The site on this target, a transcriptional repressor from Actinomycetota, posed a problem of mixed chemistry. Its helices, strands and loops placed charged and polar side chains beside aromatic and aliphatic ones, so a binder had to cover nonpolar surface without leaving neighbouring charges poorly accommodated.

Target sequence: MTVKCNEGDIALRAADPDEAVRTLRAAGIRSTAQRRAVLAGMTDCSHALTAQELHARLRSNGHAVGLNTVYRTLAALAEAGAIHTFPRQGELVFHRCSDVHRHQHLICTRCGRVQDVTAEGIDGWVDSLARSAGYTVQSHRTDVHGICPSC

Starting design, a 93-residue minibinder: MSREELKALLERLYKEKERLMSEMDEDPKEIDPLNDFLADKAEGKGPPVSQERIEAERKNLKEKEEKDTKKGKKLMDTRAQIHLVHEELAKMQ

Predicted structure:
Amino acid sequence: MTVKCNEGDIALRAADPDEAVRTLRAAGIRSTAQRRAVLAGMTDCSHALTAQELHARLRSNGHAVGLNTVYRTLAALAEAGAIHTFPRQGELVFHRCSDVHRHQHLICTRCGRVQDVTAEGIDGWVDSLARSAGYTVQSHRTDVHGICPSC
Amino acid sequence: MSREELKALLERLYKEKERLMSEMDEDPKEIDPLNDFLADKAEGKGPPVSQERIEAERKNLKEKEEKDTKKGKKLMDTRAQIHLVHEELAKMQ
Repeated sequence: MTVKCNEGDIALRAADPDEAVRTLRAAGIRSTAQRRAVLAGMTDCSHALTAQELHARLRSNGHAVGLNTVYRTLAALAEAGAIHTFPRQGELVFHRCSDVHRHQHLICTRCGRVQDVTAEGIDGWVDSLARSAGYTVQSHRTDVHGICPSC
Repeated sequence: MSREELKALLERLYKEKERLMSEMDEDPKEIDPLNDFLADKAEGKGPPVSQERIEAERKNLKEKEEKDTKKGKKLMDTRAQIHLVHEELAKMQ
């Protein structure tokens, strides 16, 4: 099984190492070469991946990252809110948002493609909705399931 | 399951998640130096060492990584279960 991301492995080789260090440090996680590789493996990927899919992708690109390191890194990033997780057919999948302010995802039900979108005004609507119910918003996510143009 | 049973399950799942995260956070003290060493050698950094030393440390790292791979899988399964329980509770509104 091959999981293809945007331009395949080219995006992994183009990842900015300094950005990966900053992302890990902002999440309270010590930067190591293996953790940076895990994060880079998610960069500019148009499909959400399971931990096993990410591990296989890293190995095919020449990274000797252990599966348990992939598990630990994904879990820590998810706890810190640095990556998005959701179930796909009963399996937990992971997606790295290209913009920390984007909370909307278009998910293709046929190919698994994930597109981050900006919908200005939604944050204001969410704030208004939450305030009317007495909540302080800590986060929100919107997953839109549909069929992408290539399907 | 009733709403109360789902809430009790959710509480147990969050406790299990925290336990697994805590147990897995103890590994980096041994693993991080091995990762740093191997990364430096892949980039040609530091004093030269034999290829045999590099292979020995790769094996050492692999062994340490494998000893708790079941905990990592269990953590992922636990997080997926948390997602599903939240979905079920949301349907009961």

All structures and effects on binding described here were predicted by computation, not measured.

The starting design met the target with two helices. Helix 1 formed salt bridges to the target's Arg30, Arg35 and Glu79, while helix 2 lay across the target's Tyr71, Pro87, Leu92 and Phe94. Each candidate was built from the running best and compared with it. Replacements always refer to the binder.

## Candidate 1

With K70E and A80L, both in helix 2, predicted affinity rose. The binder's Ala80 had touched the target's Leu92, whereas the longer Leu80 reached Pro87, Gly90 and Glu91. Binder His83 picked up the Leu92 contact, and binder Asp25 gained a salt bridge to the target's Arg72. Position 70 had no lasting contact in either form, so wider coverage by leucine was the likelier explanation, although it was not tested alone. This candidate became the running best.

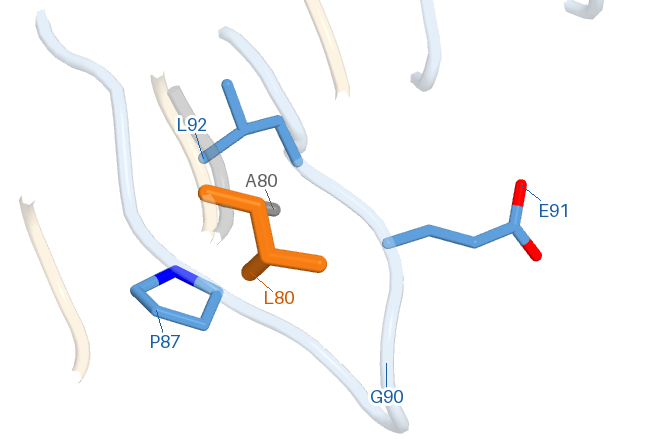
A80L near the target's Pro87, Gly90, Glu91 and Leu92, with the old side chain gray, the new one orange and target residues blue. These views use one predicted model apiece and draw its polar contacts as dashes; some don't hold up in repeat predictions, and the text doesn't count them.

## Candidate 2

N35L, K73F and L80I together made predicted affinity fall sharply. The complex could not be modelled reliably, leaving the new contacts unknown. Previously, the binder's Asn35 had rested against the target's Gln34, Lys73 against Tyr71, and Leu80 against the patch around Pro87. Isoleucine branches close to the backbone and may have fitted that patch poorly, but any of the replacements could have been responsible.

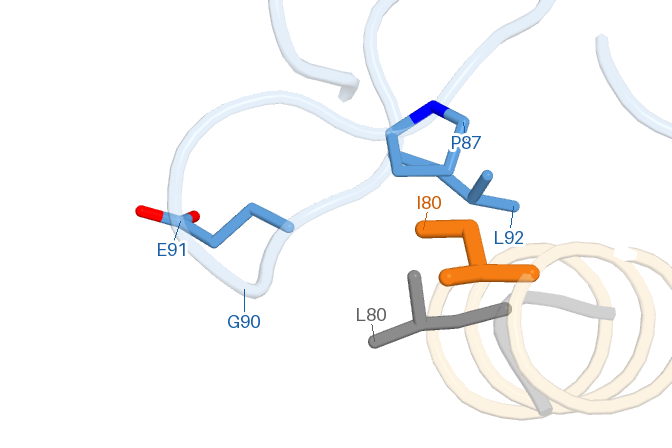
L80I laid onto the earlier design's pose, with the target's Pro87, Gly90, Glu91 and Leu92.

## Candidate 3

Pairing D32S with L80I caused a large fall in predicted affinity. Again, no dependable binding arrangement emerged. Serine removed the charge through which binder Asp32, in helix 1, had paired with the target's Arg30 and Arg35. A second setback involving Ile80 added to the suspicion about its shape, without separating that from the lost charge.

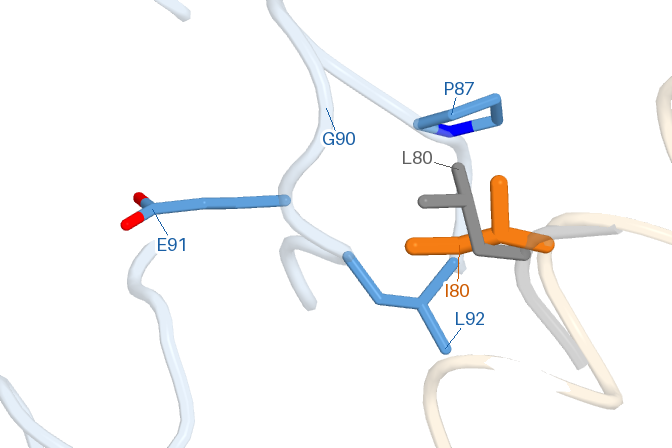
L80I beside the target's Pro87, Gly90, Glu91 and Leu92.

## Candidate 4

E18D, D68S and R79M raised predicted affinity. In helix 2, binder Arg79 had bridged to the target's Glu79 and touched Leu92; methionine gave up the bridge and nestled against Ala75, Leu92 and Phe94, a nonpolar group suited to its flexible, uncharged chain. Binder Asp68 had only grazed the target's Asn68, but Ser68 sat against it and formed a hydrogen bond. Binder Met24 also reached Asn68, and binder Thr69 reached Leu67.

These gains apparently outweighed the loss of binder Asp32's salt bridges, the loss of Leu80's contact with the target's Gly90, and the placement of binder Asp18 near the like-charged target Glu79. All three replacements were carried forward.

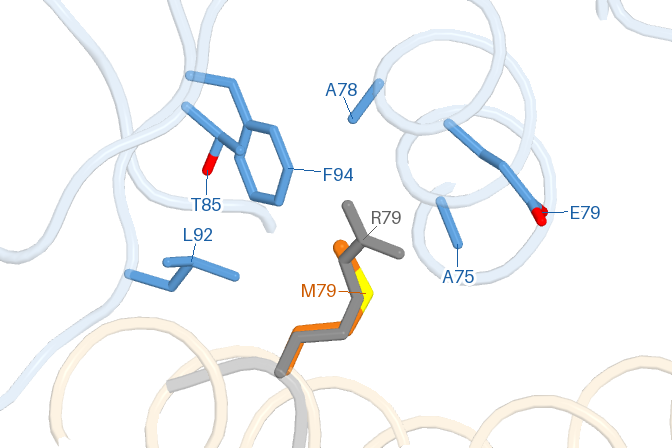
R79M among the target's Ala75, Ala78, Glu79, Thr85, Leu92 and Phe94.

## Candidate 5

Predicted affinity fell steeply with K17I and L80E. No trustworthy complex was obtained. Isoleucine could not maintain the salt bridge from binder Lys17, in helix 1, to the target's Glu79. Glutamate put a negative charge where binder Leu80 had met the target's Pro87 and Glu91, plausibly adding repulsion and a cost for shedding water.

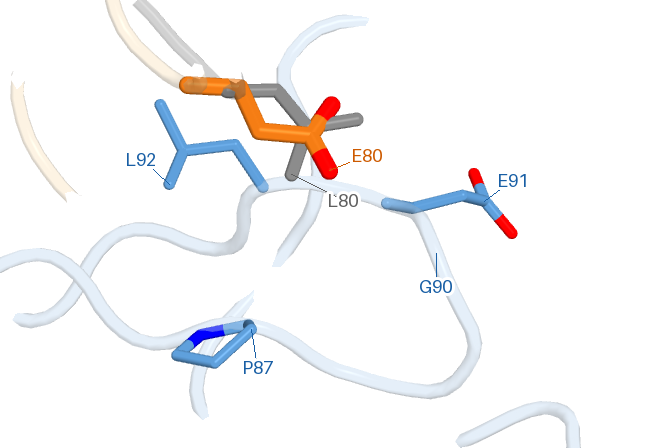
L80E with the target's Pro87, Gly90, Glu91 and Leu92.

## Candidate 6

N35Q and D36E left predicted affinity essentially unchanged. These helix 1 positions had no persistent contact with the target in the running best, and lengthening each by a methylene group created none. Neither replacement was kept.

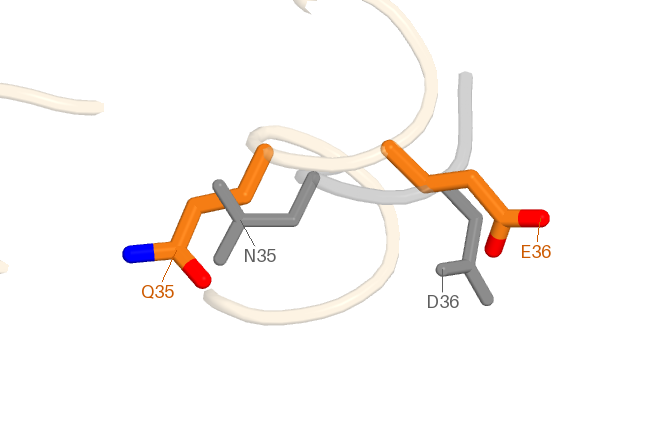
N35Q and D36E, with no target residue close enough to be drawn.

## Candidate 7

After T69Q, K73G and M76Q in helix 2, predicted affinity fell a long way. Binder Gln69 still met the target's Leu67, but Gly73 hardly reached the Tyr71 ring that lysine had covered. Binder Gln76 kept methionine's contact with Tyr71 and lost that with Phe94. Binder Met21 also lost a backbone hydrogen bond to the target's Arg72, among other shifts.

Thinner nonpolar cover over the aromatic rings was a reasonable explanation, and glycine may also have weakened the helix.

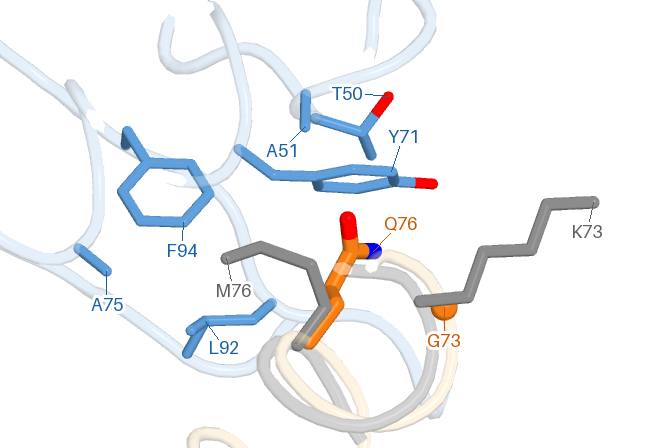
M76Q and K73G near the target's Thr50, Ala51, Tyr71, Ala75, Leu92 and Phe94.

## Candidate 8

With K29I in helix 1 and K62E in helix 2, predicted affinity held level. Neither position engaged the target consistently before or after, which probably explained why removing one charge and reversing another mattered so little. The running best remained candidate 4.

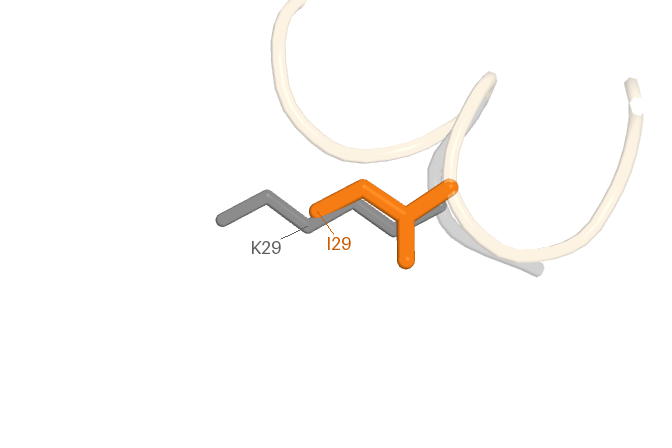
K29I, with no target residue near enough to be shown.

## Candidate 9

The combination of M24W, G72Y and L80Y produced a large fall in predicted affinity. The binder's placement became too uncertain to assign contacts. Binder Met24 had fitted against the target's Asn68 and Arg72, Gly72 had skimmed Tyr71, and Leu80 had lain on Pro87 and Glu91. Bulky rings may have crowded the interface, particularly where the glycine had needed almost no room.

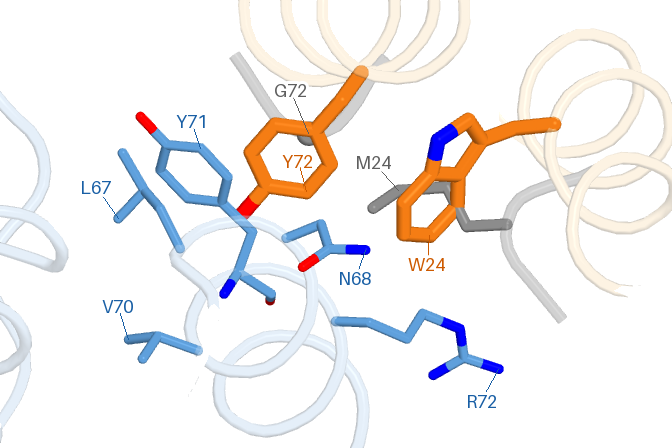
M24W and G72Y laid onto the earlier design's pose, with the target's Leu67, Asn68, Val70, Tyr71 and Arg72.

## Candidate 10

D25I, K73L and H83M lowered predicted affinity. Binder Ile25 only brushed the target's Arg72, with which aspartate had formed a salt bridge, and binder Met21 lost its hold on the same arginine. In helix 2, Leu73 preserved the contact with the target's Tyr71, while Met83 added Phe86 to histidine's partners Thr85, Pro87 and Leu92. The extra nonpolar contact seemingly did not compensate for the weaker engagement of Arg72.

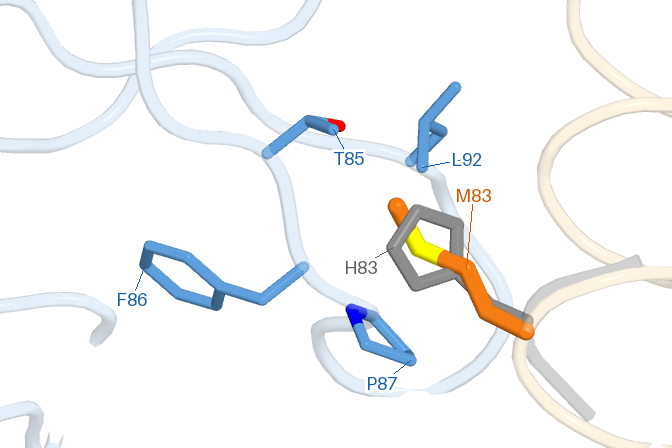
H83M against the target's Thr85, Phe86, Pro87 and Leu92.

## Candidate 11

V49M, in a binder loop, and K62E made no appreciable difference to predicted affinity. Neither site had a regular partner on the target in either form. Elsewhere, binder His83 gained a hydrogen bond to the backbone of the target's Thr85, and binder Lys17 lost its bridge to Glu79. The replacements were not retained.

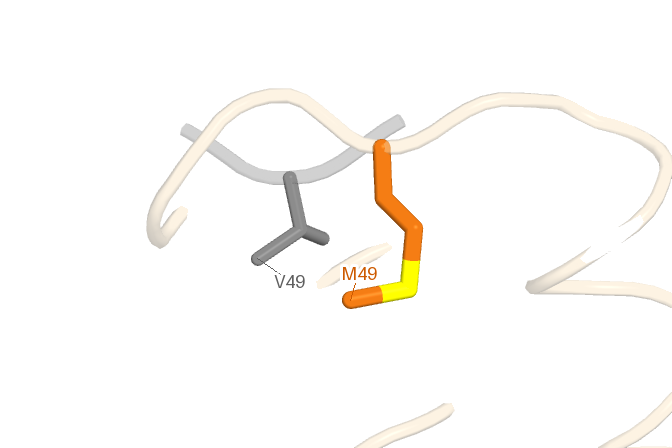
V49M, with no target residue within drawing range.

## Candidate 12

When M21L, M24L and M76L were combined, predicted affinity fell. Binder Leu21 touched the target's Glu79 instead of Arg72 and Ala75, losing the backbone hydrogen bond. Binder Leu24 kept Arg72 but not Asn68, and binder Ser68 also disengaged from Asn68. Since binder Leu76 retained the target's Tyr71 and Phe94, the trouble more probably lay in helix 1, where the shorter, branched leucines may have lacked methionine's reach.

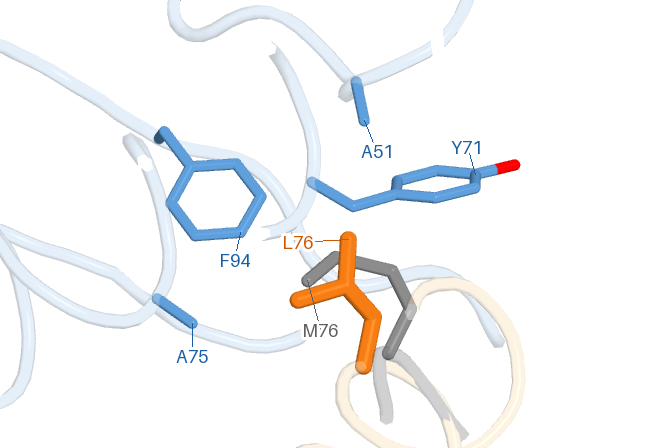
M76L beside the target's Ala51, Tyr71, Ala75 and Phe94.

## Candidate 13

M21D with K73W sent predicted affinity far down. Binder Asp21 lost methionine's contacts with the target's Arg72 and Ala75 and brought a negative charge close to Glu79. Binder Trp73 still lay against the target's Tyr71, although binder Thr69 left Leu67. Lost packing and repulsion at position 21 offered the clearest explanation, but the tryptophan could have contributed.

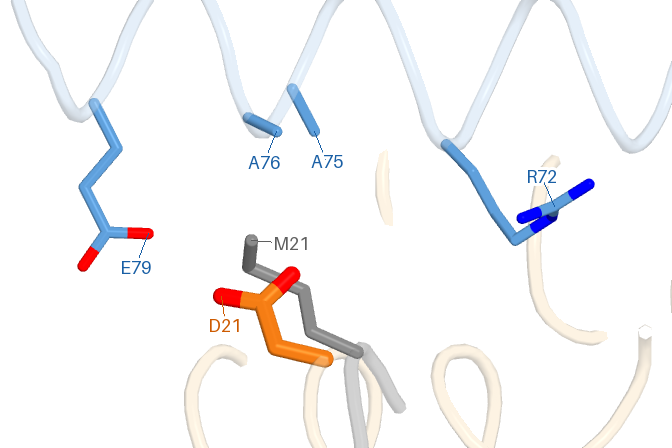
M21D near the target's Arg72, Ala75, Ala76 and Glu79.

## Candidate 14

Predicted affinity rose with P28F and R58K. Binder Pro28, in helix 1, had made no sustained contact, whereas phenylalanine spread across the target's Asn68, Thr69 and Arg72. An aromatic face suits the flat charged group of arginine, and removing proline may also have regularised the helix. Binder Asp32 regained its bridges to the target's Arg30 and Arg35, and binder Thr69 formed a hydrogen bond to the backbone of Asn68.

Position 58 stayed out of contact, making phenylalanine the probable, though not isolated, cause. This candidate became the running best.

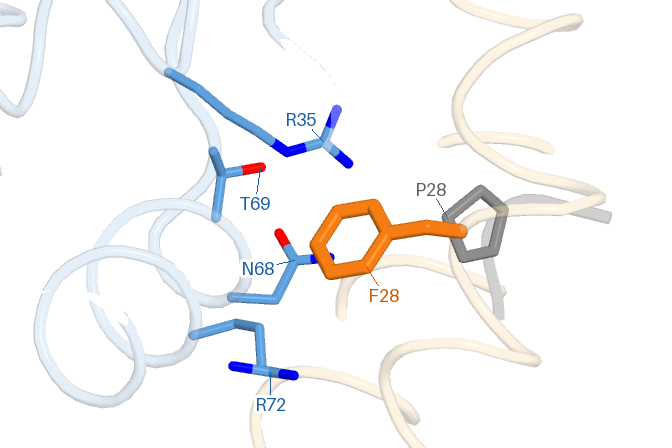
P28F with the target's Arg35, Asn68, Thr69 and Arg72.

## Candidate 15

D18S and L80F kept predicted affinity about where it was. Binder Ser18 removed the like charge near the target's Glu79, but binder Lys17 lost its bridge to that residue. Binder Phe80 added the target's Leu92 to leucine's partners Pro87, Gly90 and Glu91. A ring could evidently fit here, so size alone was unlikely to explain a problem with Tyr80 in candidate 9. Neither replacement was adopted.

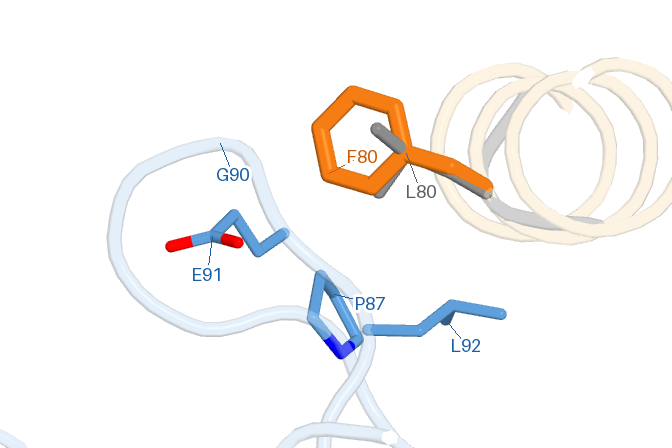
L80F against the target's Pro87, Gly90, Glu91 and Leu92.

## Candidate 16

For M21Y and N35H, predicted affinity stayed much the same. Binder Tyr21 preserved methionine's packing with the target's Arg72 and Ala75, though not the backbone hydrogen bond. Binder His35 lay against the target's Gln34 and hydrogen-bonded to it, where asparagine had made only glancing contact. Gains and losses may have cancelled, and the running best was unchanged.

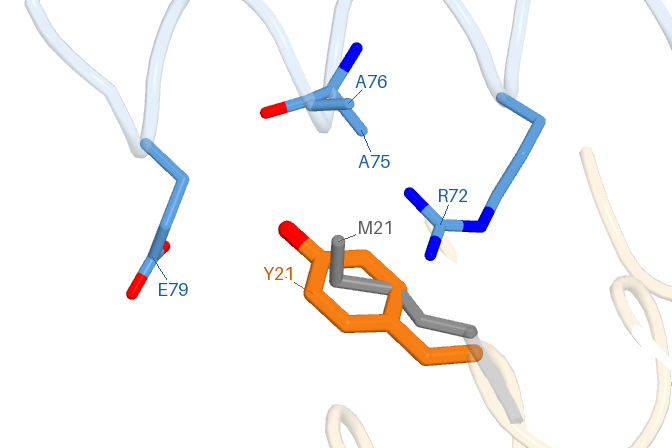
M21Y beside the target's Arg72, Ala75, Ala76 and Glu79.

## The final design

Candidate 14 was the best overall, carrying E18D, P28F, R58K, D68S, K70E, R79M and A80L. Its predicted affinity was far above that of the starting design, and its interface was modelled with confidence.

Final sequence: MSREELKALLERLYKEKDRLMSEMDEDFKEIDPLNDFLADKAEGKGPPVSQERIEAEKKNLKEKEEKSTEKGKKLMDTMLQIHLVHEELAKMQ

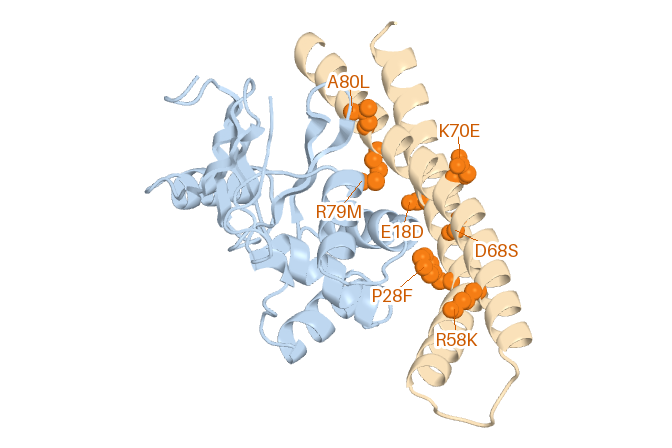
The final complex, with the target pale blue, the binder pale orange and side chains that differ from the start as orange spheres.

## What the predictions favored

On binder helix 2, the predictions favored nonpolar side chains: Met76 over the target's Tyr71 and Phe94, Met79 at Ala75 and Leu92, and leucine or phenylalanine at position 80 beside Pro87. Binder Lys73 helped cover Tyr71, His83 covered the strand around Pro87, and the small polar Ser68 suited the target's Asn68.

On helix 1, they favored surrounding the target's Arg72 with methionine or tyrosine at position 21, Met24, the acidic Asp25 and the aromatic Phe28. Salt bridges from binder Lys17 and Asp32 appeared less essential, since each lapsed in a candidate without a fall in predicted affinity.

The choices to avoid, all inferred from combined replacements, were acids at binder positions 21 and 80, isoleucine at 80, bulky rings at 24 and 72, loss of the charge at 25, and thinner cover over the target's Tyr71 and Phe94. Candidates that altered only positions outside the interface brought no predicted gain.